Side-chain changes in a minibinder against a Vibrio panuliri YjbF family lipoprotein

The starting design, a helical minibinder of 87 residues, lay with one loop along a strand of its target, a YjbF family lipoprotein from Vibrio panuliri, and its fourth helix across the neighbouring sheet. All structures and binding effects here were computed, not measured.

Target sequence: MLFYTKYALLLLSVMTMGGCSQKFSDINATLNEALFGLPDVPISKQSVQSIPYASIKVNLNDGPSIVMVLAFADTDPVSGQVMLKWMSEDGAMLVTQNGRIIKTLNLYDANLLHIELPSTIYEGKSYELSYDAFYDWQPGYSYSQKASVTSKALEKSTITSYIWNKETTLIEETVEFIDLGIKHQNQYYYDTNNTVVKSNQWLVPNKLNIKYELLKPYHE

Starting binder: SLARELLELLESNPPSSLAEQAIALQDYARKHGRKLAMPDPGESPEELEERFERAAADSGDPEALVKFQRKFLINAFRYLEQEQDDS

The two are predicted to dock like this:
Amino acid sequence: MLFYTKYALLLLSVMTMGGCSQKFSDINATLNEALFGLPDVPISKQSVQSIPYASIKVNLNDGPSIVMVLAFADTDPVSGQVMLKWMSEDGAMLVTQNGRIIKTLNLYDANLLHIELPSTIYEGKSYELSYDAFYDWQPGYSYSQKASVTSKALEKSTITSYIWNKETTLIEETVEFIDLGIKHQNQYYYDTNNTVVKSNQWLVPNKLNIKYELLKPYHE
Amino acid sequence: SLARELLELLESNPPSSLAEQAIALQDYARKHGRKLAMPDPGESPEELEERFERAAADSGDPEALVKFQRKFLINAFRYLEQEQDDS
């Protein structure tokens, strides 16, 4: 019994170490080498200026920062809203719509498949909203998970990034997953043009948190 | 096929530039109802080449920059193919 327990603990350690560290370091290694000639140099103003793509800085589950670049700006045929599809070097993808992450692809531990949102969230001029949303995610065969969502405006502040400086309004969003009894806080920093320039979003309760900051903006 | 020809162009070490490869992928995406976000709308191959040349001049390792950009184009192409298979 103890003999097999020792091997089980070793196997678990190998699986967790290999999955997390290799994925994050591989994602940024070529970009860092391209910008600085070294694989592990931190993001800087010069690196952001040199990227010939619209880009965001992303942290998955408070992990290391990765750069994702904008691959597609497609129109959602159902809502008519623009979907921005941000891609990492290894092919992971985030889909944002008005700054909200509505889908993820090829993440290791968990992915958001879909969020059903009321169309009225795109019509209002108020940041103080209350509505229901329905989430689909993997793993765990989790579909139409009901969340009660409320939001409020907090203090205005100036955010300084690598190549931009912007006045923002912080919108704090409380998301309660009703059947799970799990509550999370999300943050969206809106500039004066109602563009989200920084966010912290829970996509799969207790399993997938994504923070992003705009590096180089997309202009149509 | 056009898809196979494009993949071969993206994966080879051709005399063609990354700018021409990006334009070819943009045209392919457009034919399939998708909007590749780079190149910019109406950007010529020459304008894109100048933008890539400026990025290379600021780069610590221009060969690694080409490698990164090629990975990006290949991954974008594979995403388009995956979505077509799902439709």
């Amino acid at each position: 019994m103890l003999f097999y327990t020792k091997y089980a603990l070793l196997l678990l350690s190998v699986m967790t170490m290999g999955g997390c560290s290799q994925k994050f370091s591989d994602i940024n290694a070529t970009l860092n080498e391209a910008l600085f000639g070294l694989p592990d140099v931190p993001i800087s103003k010069q690196s952001v200026q040199s990227i010939p793509y619209a880009s965001i800085k992303v942290n998955l589950n408070d992990g290391p920062s990765i750069v994702m670049v904008l691959a597609f700006a497609d129109t959602d045929p159902v809502s008519g809203q623009v979907m921005l599809k941000w891609m990492s070097e290894d092919g992971a993808m985030l889909v944002t719509q008005n700054g909200r992450i509505i889908k993820t692809l090829n993440l290791y531990d968990a992915n958001l498949l879909h969020i059903e949102l009321p169309s009225t969230i795109y019509e209002g001029k108020s940041y103080e909203l209350s509505y229901d949303a329905f989430y689909d995610w993997q793993p765990g065969y989790s579909y139409s998970q009901k969340a009660s969502v409320t939001s409020k405006a907090l203090e205005k502040s100036t955010i300084t990034s690598y190549i931009w400086n912007k006045e923002t309004t912080l919108i704090e969003e409380t998301v309660e997953f009703i059947d799970l009894g799990i509550k999370h806080q999300n943050q969206y920093y809106y500039d004066t043009n109602n563009t989200v320039v920084k966010s912290n979003q829970w996509l799969v309760p207790n399993k997938l948190n994504i923070k992003y900051e705009l590096l180089k903006p997309y202009h149509e | 096929s056009l898809a196979r020809e494009l993949l071969e162009l993206l994966e080879s070490n051709p005399p063609s530039s990354l700018a021409e490869q990006a334009i070819a992928l943009q045209d392919y995406a457009r034919k399939h109802g998708r909007k590749l976000a780079m190149p910019d709308p109406g950007e010529s191959p020459e304008e894109l080449e100048e933008r890539f040349e400026r990025a290379a001049a600021d780069s610590g390792d221009p060969e690694a920059l080409v490698k990164f950009q090629r990975k990006f184009l290949i991954n974008a192409f594979r995403y388009l193919e995956q979505e077509q298979d799902d439709s």

Binder K35 and A37 made backbone hydrogen bonds with target A73 and A71. Binder L36, A37, A76, Y79 and L80 surrounded target F72, while the third helix rested on target P52. Each design was made from the best so far, called the reference.

The first design changed D to S at position 61, L to F at 65 and L to Q at 80. The old residues lay by target E33, A34 and F72, respectively. The model indicated that it should bind far less avidly than the reference. No reliable pose emerged, so contacts could not explain why.

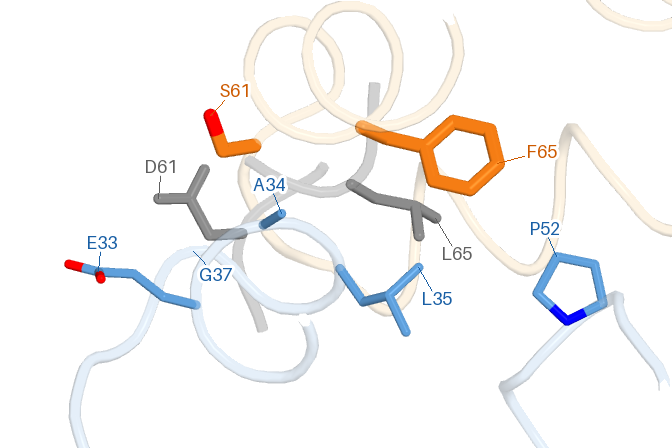
L to F at 65 and D to S at 61 near target E33 and A34, with old side chains gray, new ones orange and target residues blue. These views use one predicted model apiece and draw its polar contacts as dashes; the text counts only contacts that most of the models share.

Next came F to W at position 68 and L to V at 80. Binder F68 had touched target T30, L31, Y53 and E89, and L80 target F72. So mutated, the binder was predicted to bind much less strongly. W68 met only target Y53 and V69, and V80 still reached target F72. The larger ring may have fitted poorly, or valine may have weakened the helix.

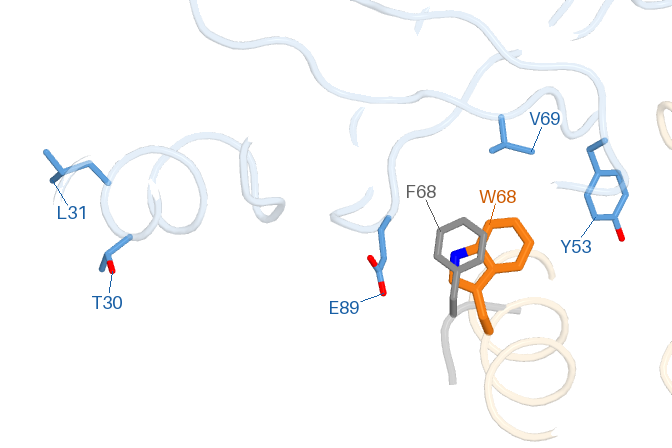
F to W at 68 with target T30, L31, Y53, V69 and E89.

Another design changed R to H at position 34, K to R at 35 and D to L at 58. Binder R34 had paired with target D74 but lay near the like charge of target K85; K35 paired with target E220, and D58 only grazed the target. Set against the reference, this was a stronger predicted binder. H34 hydrogen-bonded to target D74 and packed on target F72, R35 kept the salt bridge, and L58 settled on target S50. Less repulsion and added packing may both have helped. All three mutations entered the reference.

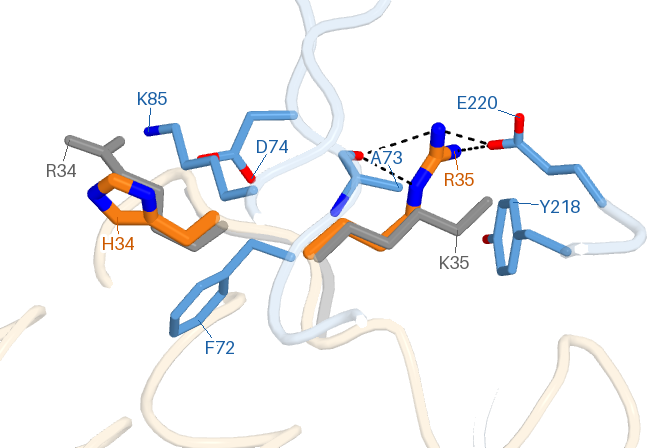
R to H at 34 and K to R at 35 with target F72, D74, K85 and E220.

F to L at position 52, D to G at 61 and K to H at 71 followed. The old residues had, respectively, packed on target P52, brushed target A34 and leaned on target E89. The computed result was a probable impairment. The pose shifted, L52 hardly reached the proline, and G61 and H71 made no lasting contact. Losing the ring against proline could have contributed.

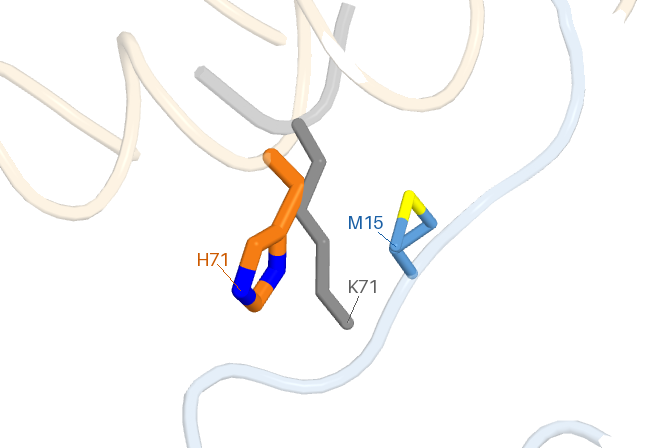
K to H at 71 with target M15, the old binder overlaid on the new pose.

R to S at position 51 was paired with F to W at 68. Binder R51 had hydrogen-bonded to the backbone of target P52, and F68 touched target L31 and E89. This design was expected to bind less avidly than the reference. S51 lost its hold. W68 spread across target T30, L31, A34, Y53 and V69, but binder M38, N75 and Y79 each lost a packing partner, suggesting that its bulk disturbed the fit.

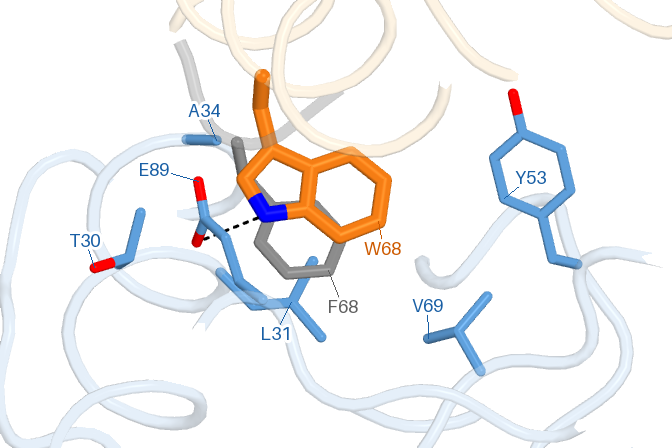
F to W at 68 with target T30, L31, A34, Y53 and V69.

Then came D to N at position 61, which had skimmed target A34, and A to I at 76, which touched target F72. Predicted binding was about as strong as before. N61 hydrogen-bonded to target E33, and I76 also reached target A71 and M87. Isoleucine apparently fitted, but the extra contacts brought no clear benefit, and the reference stayed.

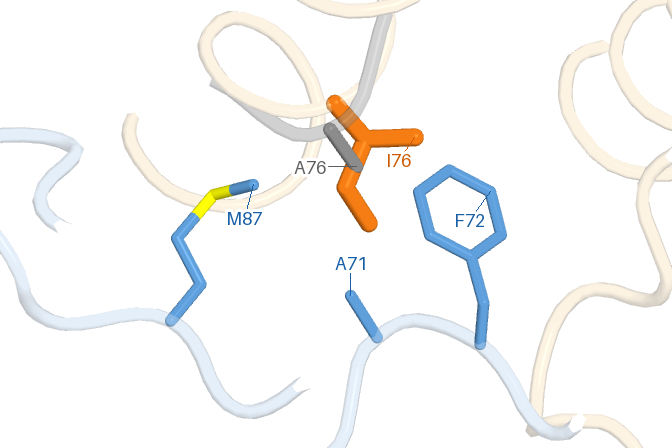
A to I at 76 with target A71, F72 and M87.

The next design changed F to Y at position 68, N to Y at 75 and L to V at 80. Binder F68 had touched target L31 and E89, and L80 target F72; N75 packed on target M87 and bonded to the target's backbone at E89. The variant was modelled as a weaker binder than the reference. Y68 moved to target F36 and V80 kept its contact. Y75 retained the packing but lost the hydrogen bond, one plausible cost.

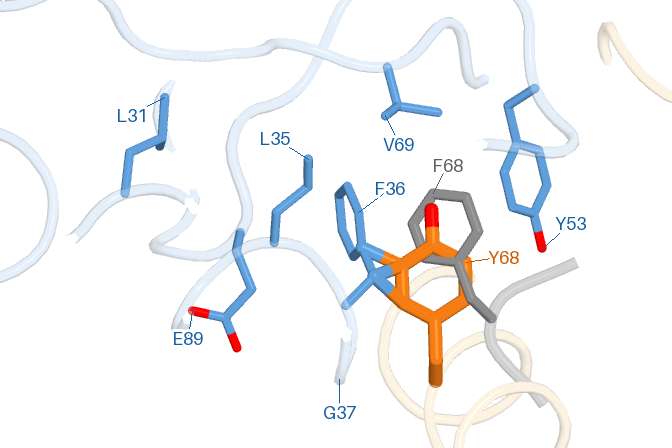
F to Y at 68 with target L31, F36, Y53 and E89.

R to Y at position 35 came with A to F at 76. Binder R35 had bonded to target A73, D74 and E220, and A76 touched target F72. The computation pointed to a large impairment. Y35 kept the backbone bonds but lost the E220 salt bridge, and the pose shifted. F76 found no new partner, and its rigid ring may have crowded a site that had accepted isoleucine.

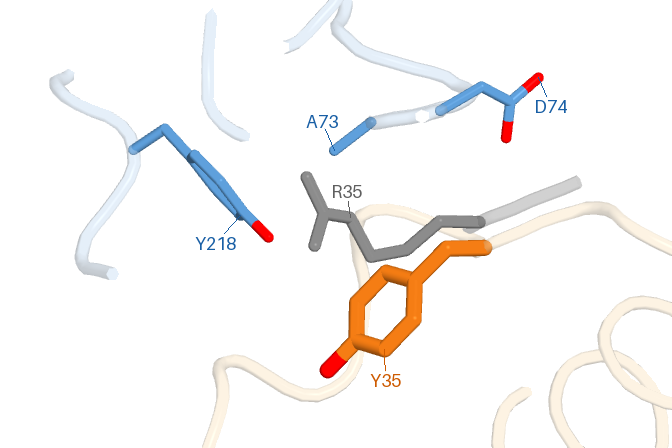
R to Y at 35 with target A73, D74 and Y218, the old binder overlaid on the new pose.

L to A at position 58 and F to A at 72 shortened side chains that had covered, respectively, target S50 and target Y53, V69, A71 and M87. The model suggested it should bind about as avidly as the reference, which was retained. A58 made a backbone hydrogen bond to target Q46, and A72 only grazed its neighbours. Binder M38 gained target A71 and binder Q69 target P52, perhaps compensating for the missing ring.

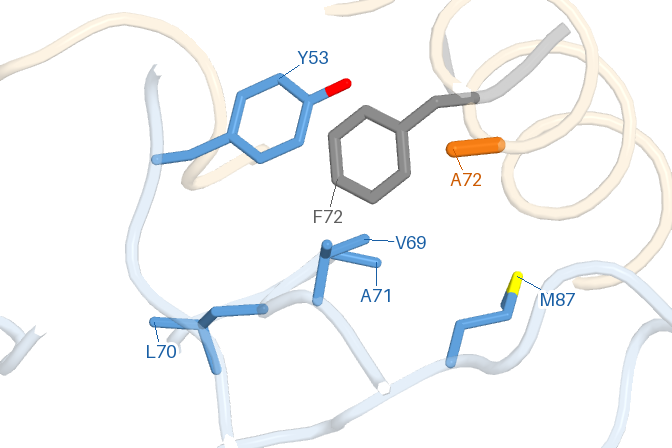
F to A at 72 with target Y53, V69, A71 and M87.

F to Y at position 52 was combined with F to M at 72. The first ring had rested on target P52, the second on target Y53, V69, A71 and M87. With these mutations, the binder was predicted to bind more strongly. Y52 reached target Y53 as well as P52, M72 lay on target V69, M87 and S88, and binder M38 gained target A71. Flexible methionine may have let the surfaces settle together, though neither mutation was tested alone. This became the reference.

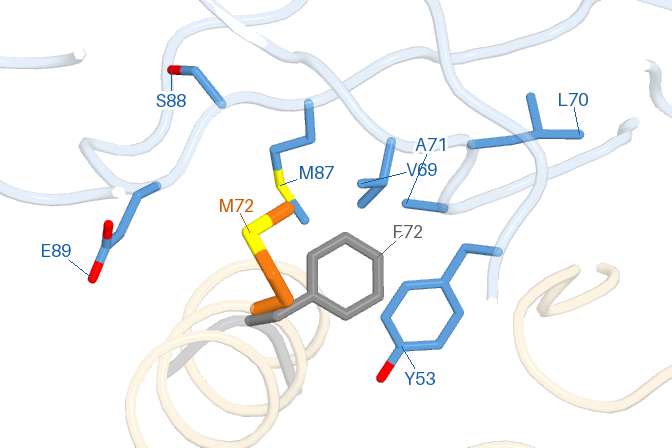
F to M at 72 with target Y53, V69, M87 and S88.

Next were M to L at position 38, which had spanned target Y53 and A71, and A to S at 55, which touched target P52. The variant was a weaker predicted binder than the reference. S55 added a hydrogen bond to the target's backbone at S50, but L38 reached only target Y53, and binder Y79 lost target F72 and its hydrogen bond to target K85. Branched leucine may have lacked methionine's reach.

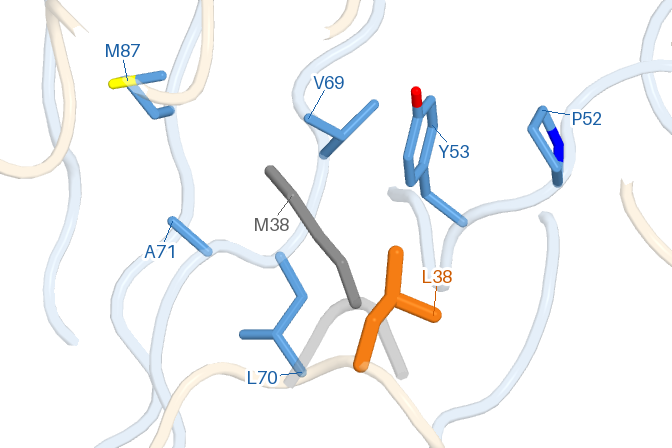
M to L at 38 with target Y53, V69 and A71.

A to E at position 76 and L to K at 80 replaced two residues packed on target F72. A large impairment was predicted. E76 paired with target K85 but approached the like charge of target D74, K80 made no stable contact, and the pose shifted. Charges probably suited this hydrophobic patch poorly.

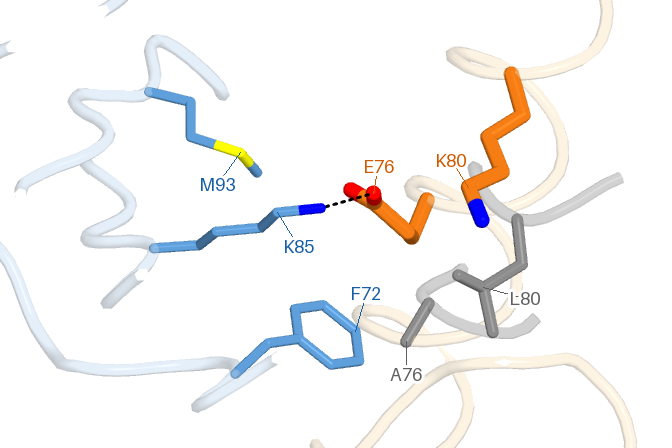
A to E at 76 and L to K at 80 with target F72, K85 and M93, the old binder overlaid on the new pose.

Another design changed M to K at position 38, Y to R at 52 and D to N at 61. Binder M38 had touched target Y53 and A71, Y52 target P52 and Y53, and D61 nothing consistently. It was expected to bind far less avidly than the reference. The model could not place it with confidence. Since N61 had been tolerated earlier, the two new positive charges were the likelier cause.

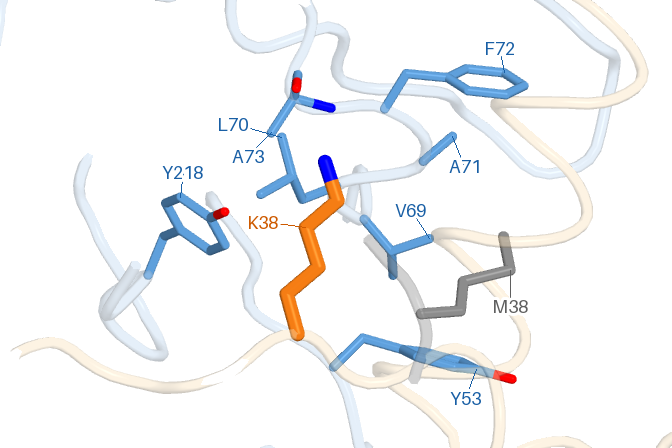
M to K at 38 with target Y53, V69 and A71, the variant overlaid on the earlier pose.

R to N at position 78, L to V at 80 and Q to E at 82 all fell in the fourth helix. Of these, only L80 had a persistent partner, target F72. The mutated binder was predicted to bind much less strongly. V80 kept that contact, N78 and E82 made none, and binder M38, L58 and M72 each lost one. Contacts hardly explained so large a drop; asparagine and valine may have destabilized the helix.

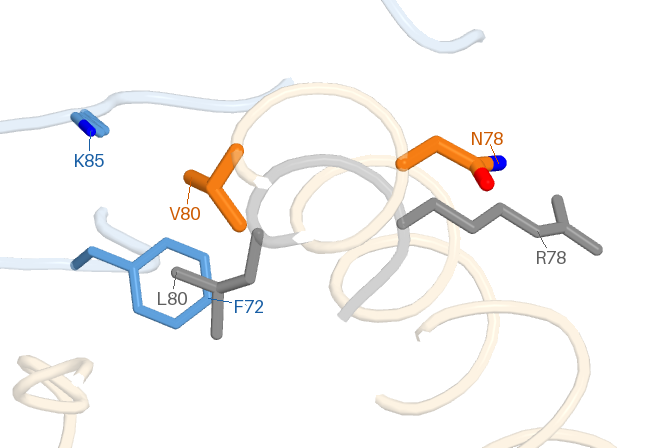
L to V at 80 and R to N at 78 with target F72 and K85, the old binder overlaid on the new pose.

A to V at position 29 came with L to Y at 36. Binder A29 had brushed target F72, and L36 packed against it. Compared with the reference, this was a far weaker binder in the model. The pose shifted, V29 lost contact, Y36 only grazed target Y53, and binder H34 let go of target D74. The larger side chains may have dislodged the loop.

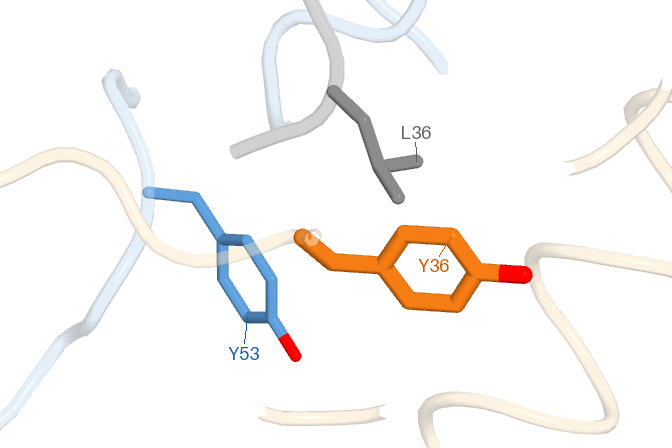
L to Y at 36 with target Y53, the old binder overlaid on the new pose.

F to D at position 68 was paired with L to I at 80. Binder F68 had touched target V69 and E89, and L80 target F72. The prediction was a probable impairment. The pose shifted, with D68 on target A34 and F36 and I80 still on target F72. Aspartate may have been unwelcome near the acidic target E89.

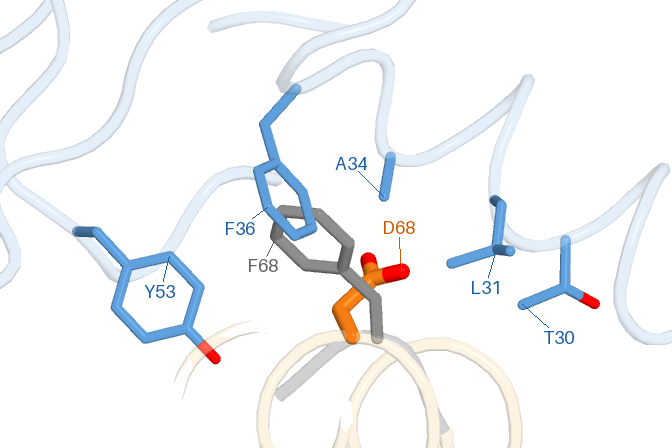
F to D at 68 with target L31, A34, F36 and Y53, the old binder overlaid on the new pose.

The best design overall carried R to H at position 34, K to R at 35, F to Y at 52, D to L at 58 and F to M at 72. It had a confidently modelled interface and was predicted to bind far better than the start.

Final binder: SLARELLELLESNPPSSLAEQAIALQDYARKHGHRLAMPDPGESPEELEERYERAAALSGDPEALVKFQRKMLINAFRYLEQEQDDS

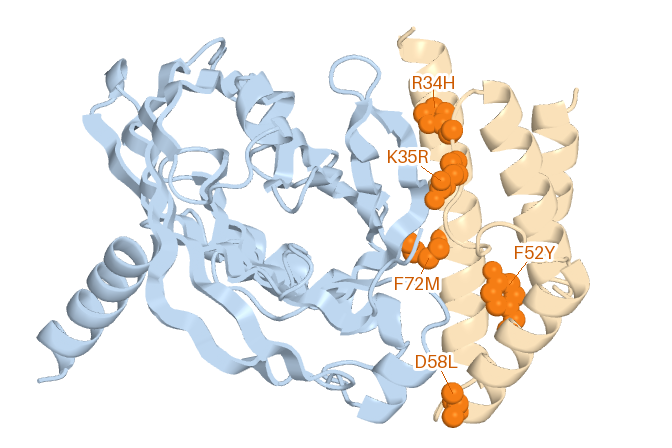
The final complex, target pale blue and binder pale orange, with side chains differing from the start as orange spheres.

The predictions favored a binder loop bonded to the target's backbone at A71 and A73, with histidine at 34 beside target D74 and a basic residue at 35. Around target F72 they favored leucine at binder 36 and 80, alanine or isoleucine at 76, and the unvaried Y79. Elsewhere on the binder, they favored tyrosine at 52 against target P52 and Y53, methionine at 38 and 72, leucine at 58, phenylalanine at 68, and the hydrogen bonds of R51 and N75. Because mutations came in groups, these individual preferences remained inferences. The computed results argued against charges at binder 38, 52, 68, 76 and 80, larger rings at 36, 68 and 76, and helix-weakening residues in the fourth helix.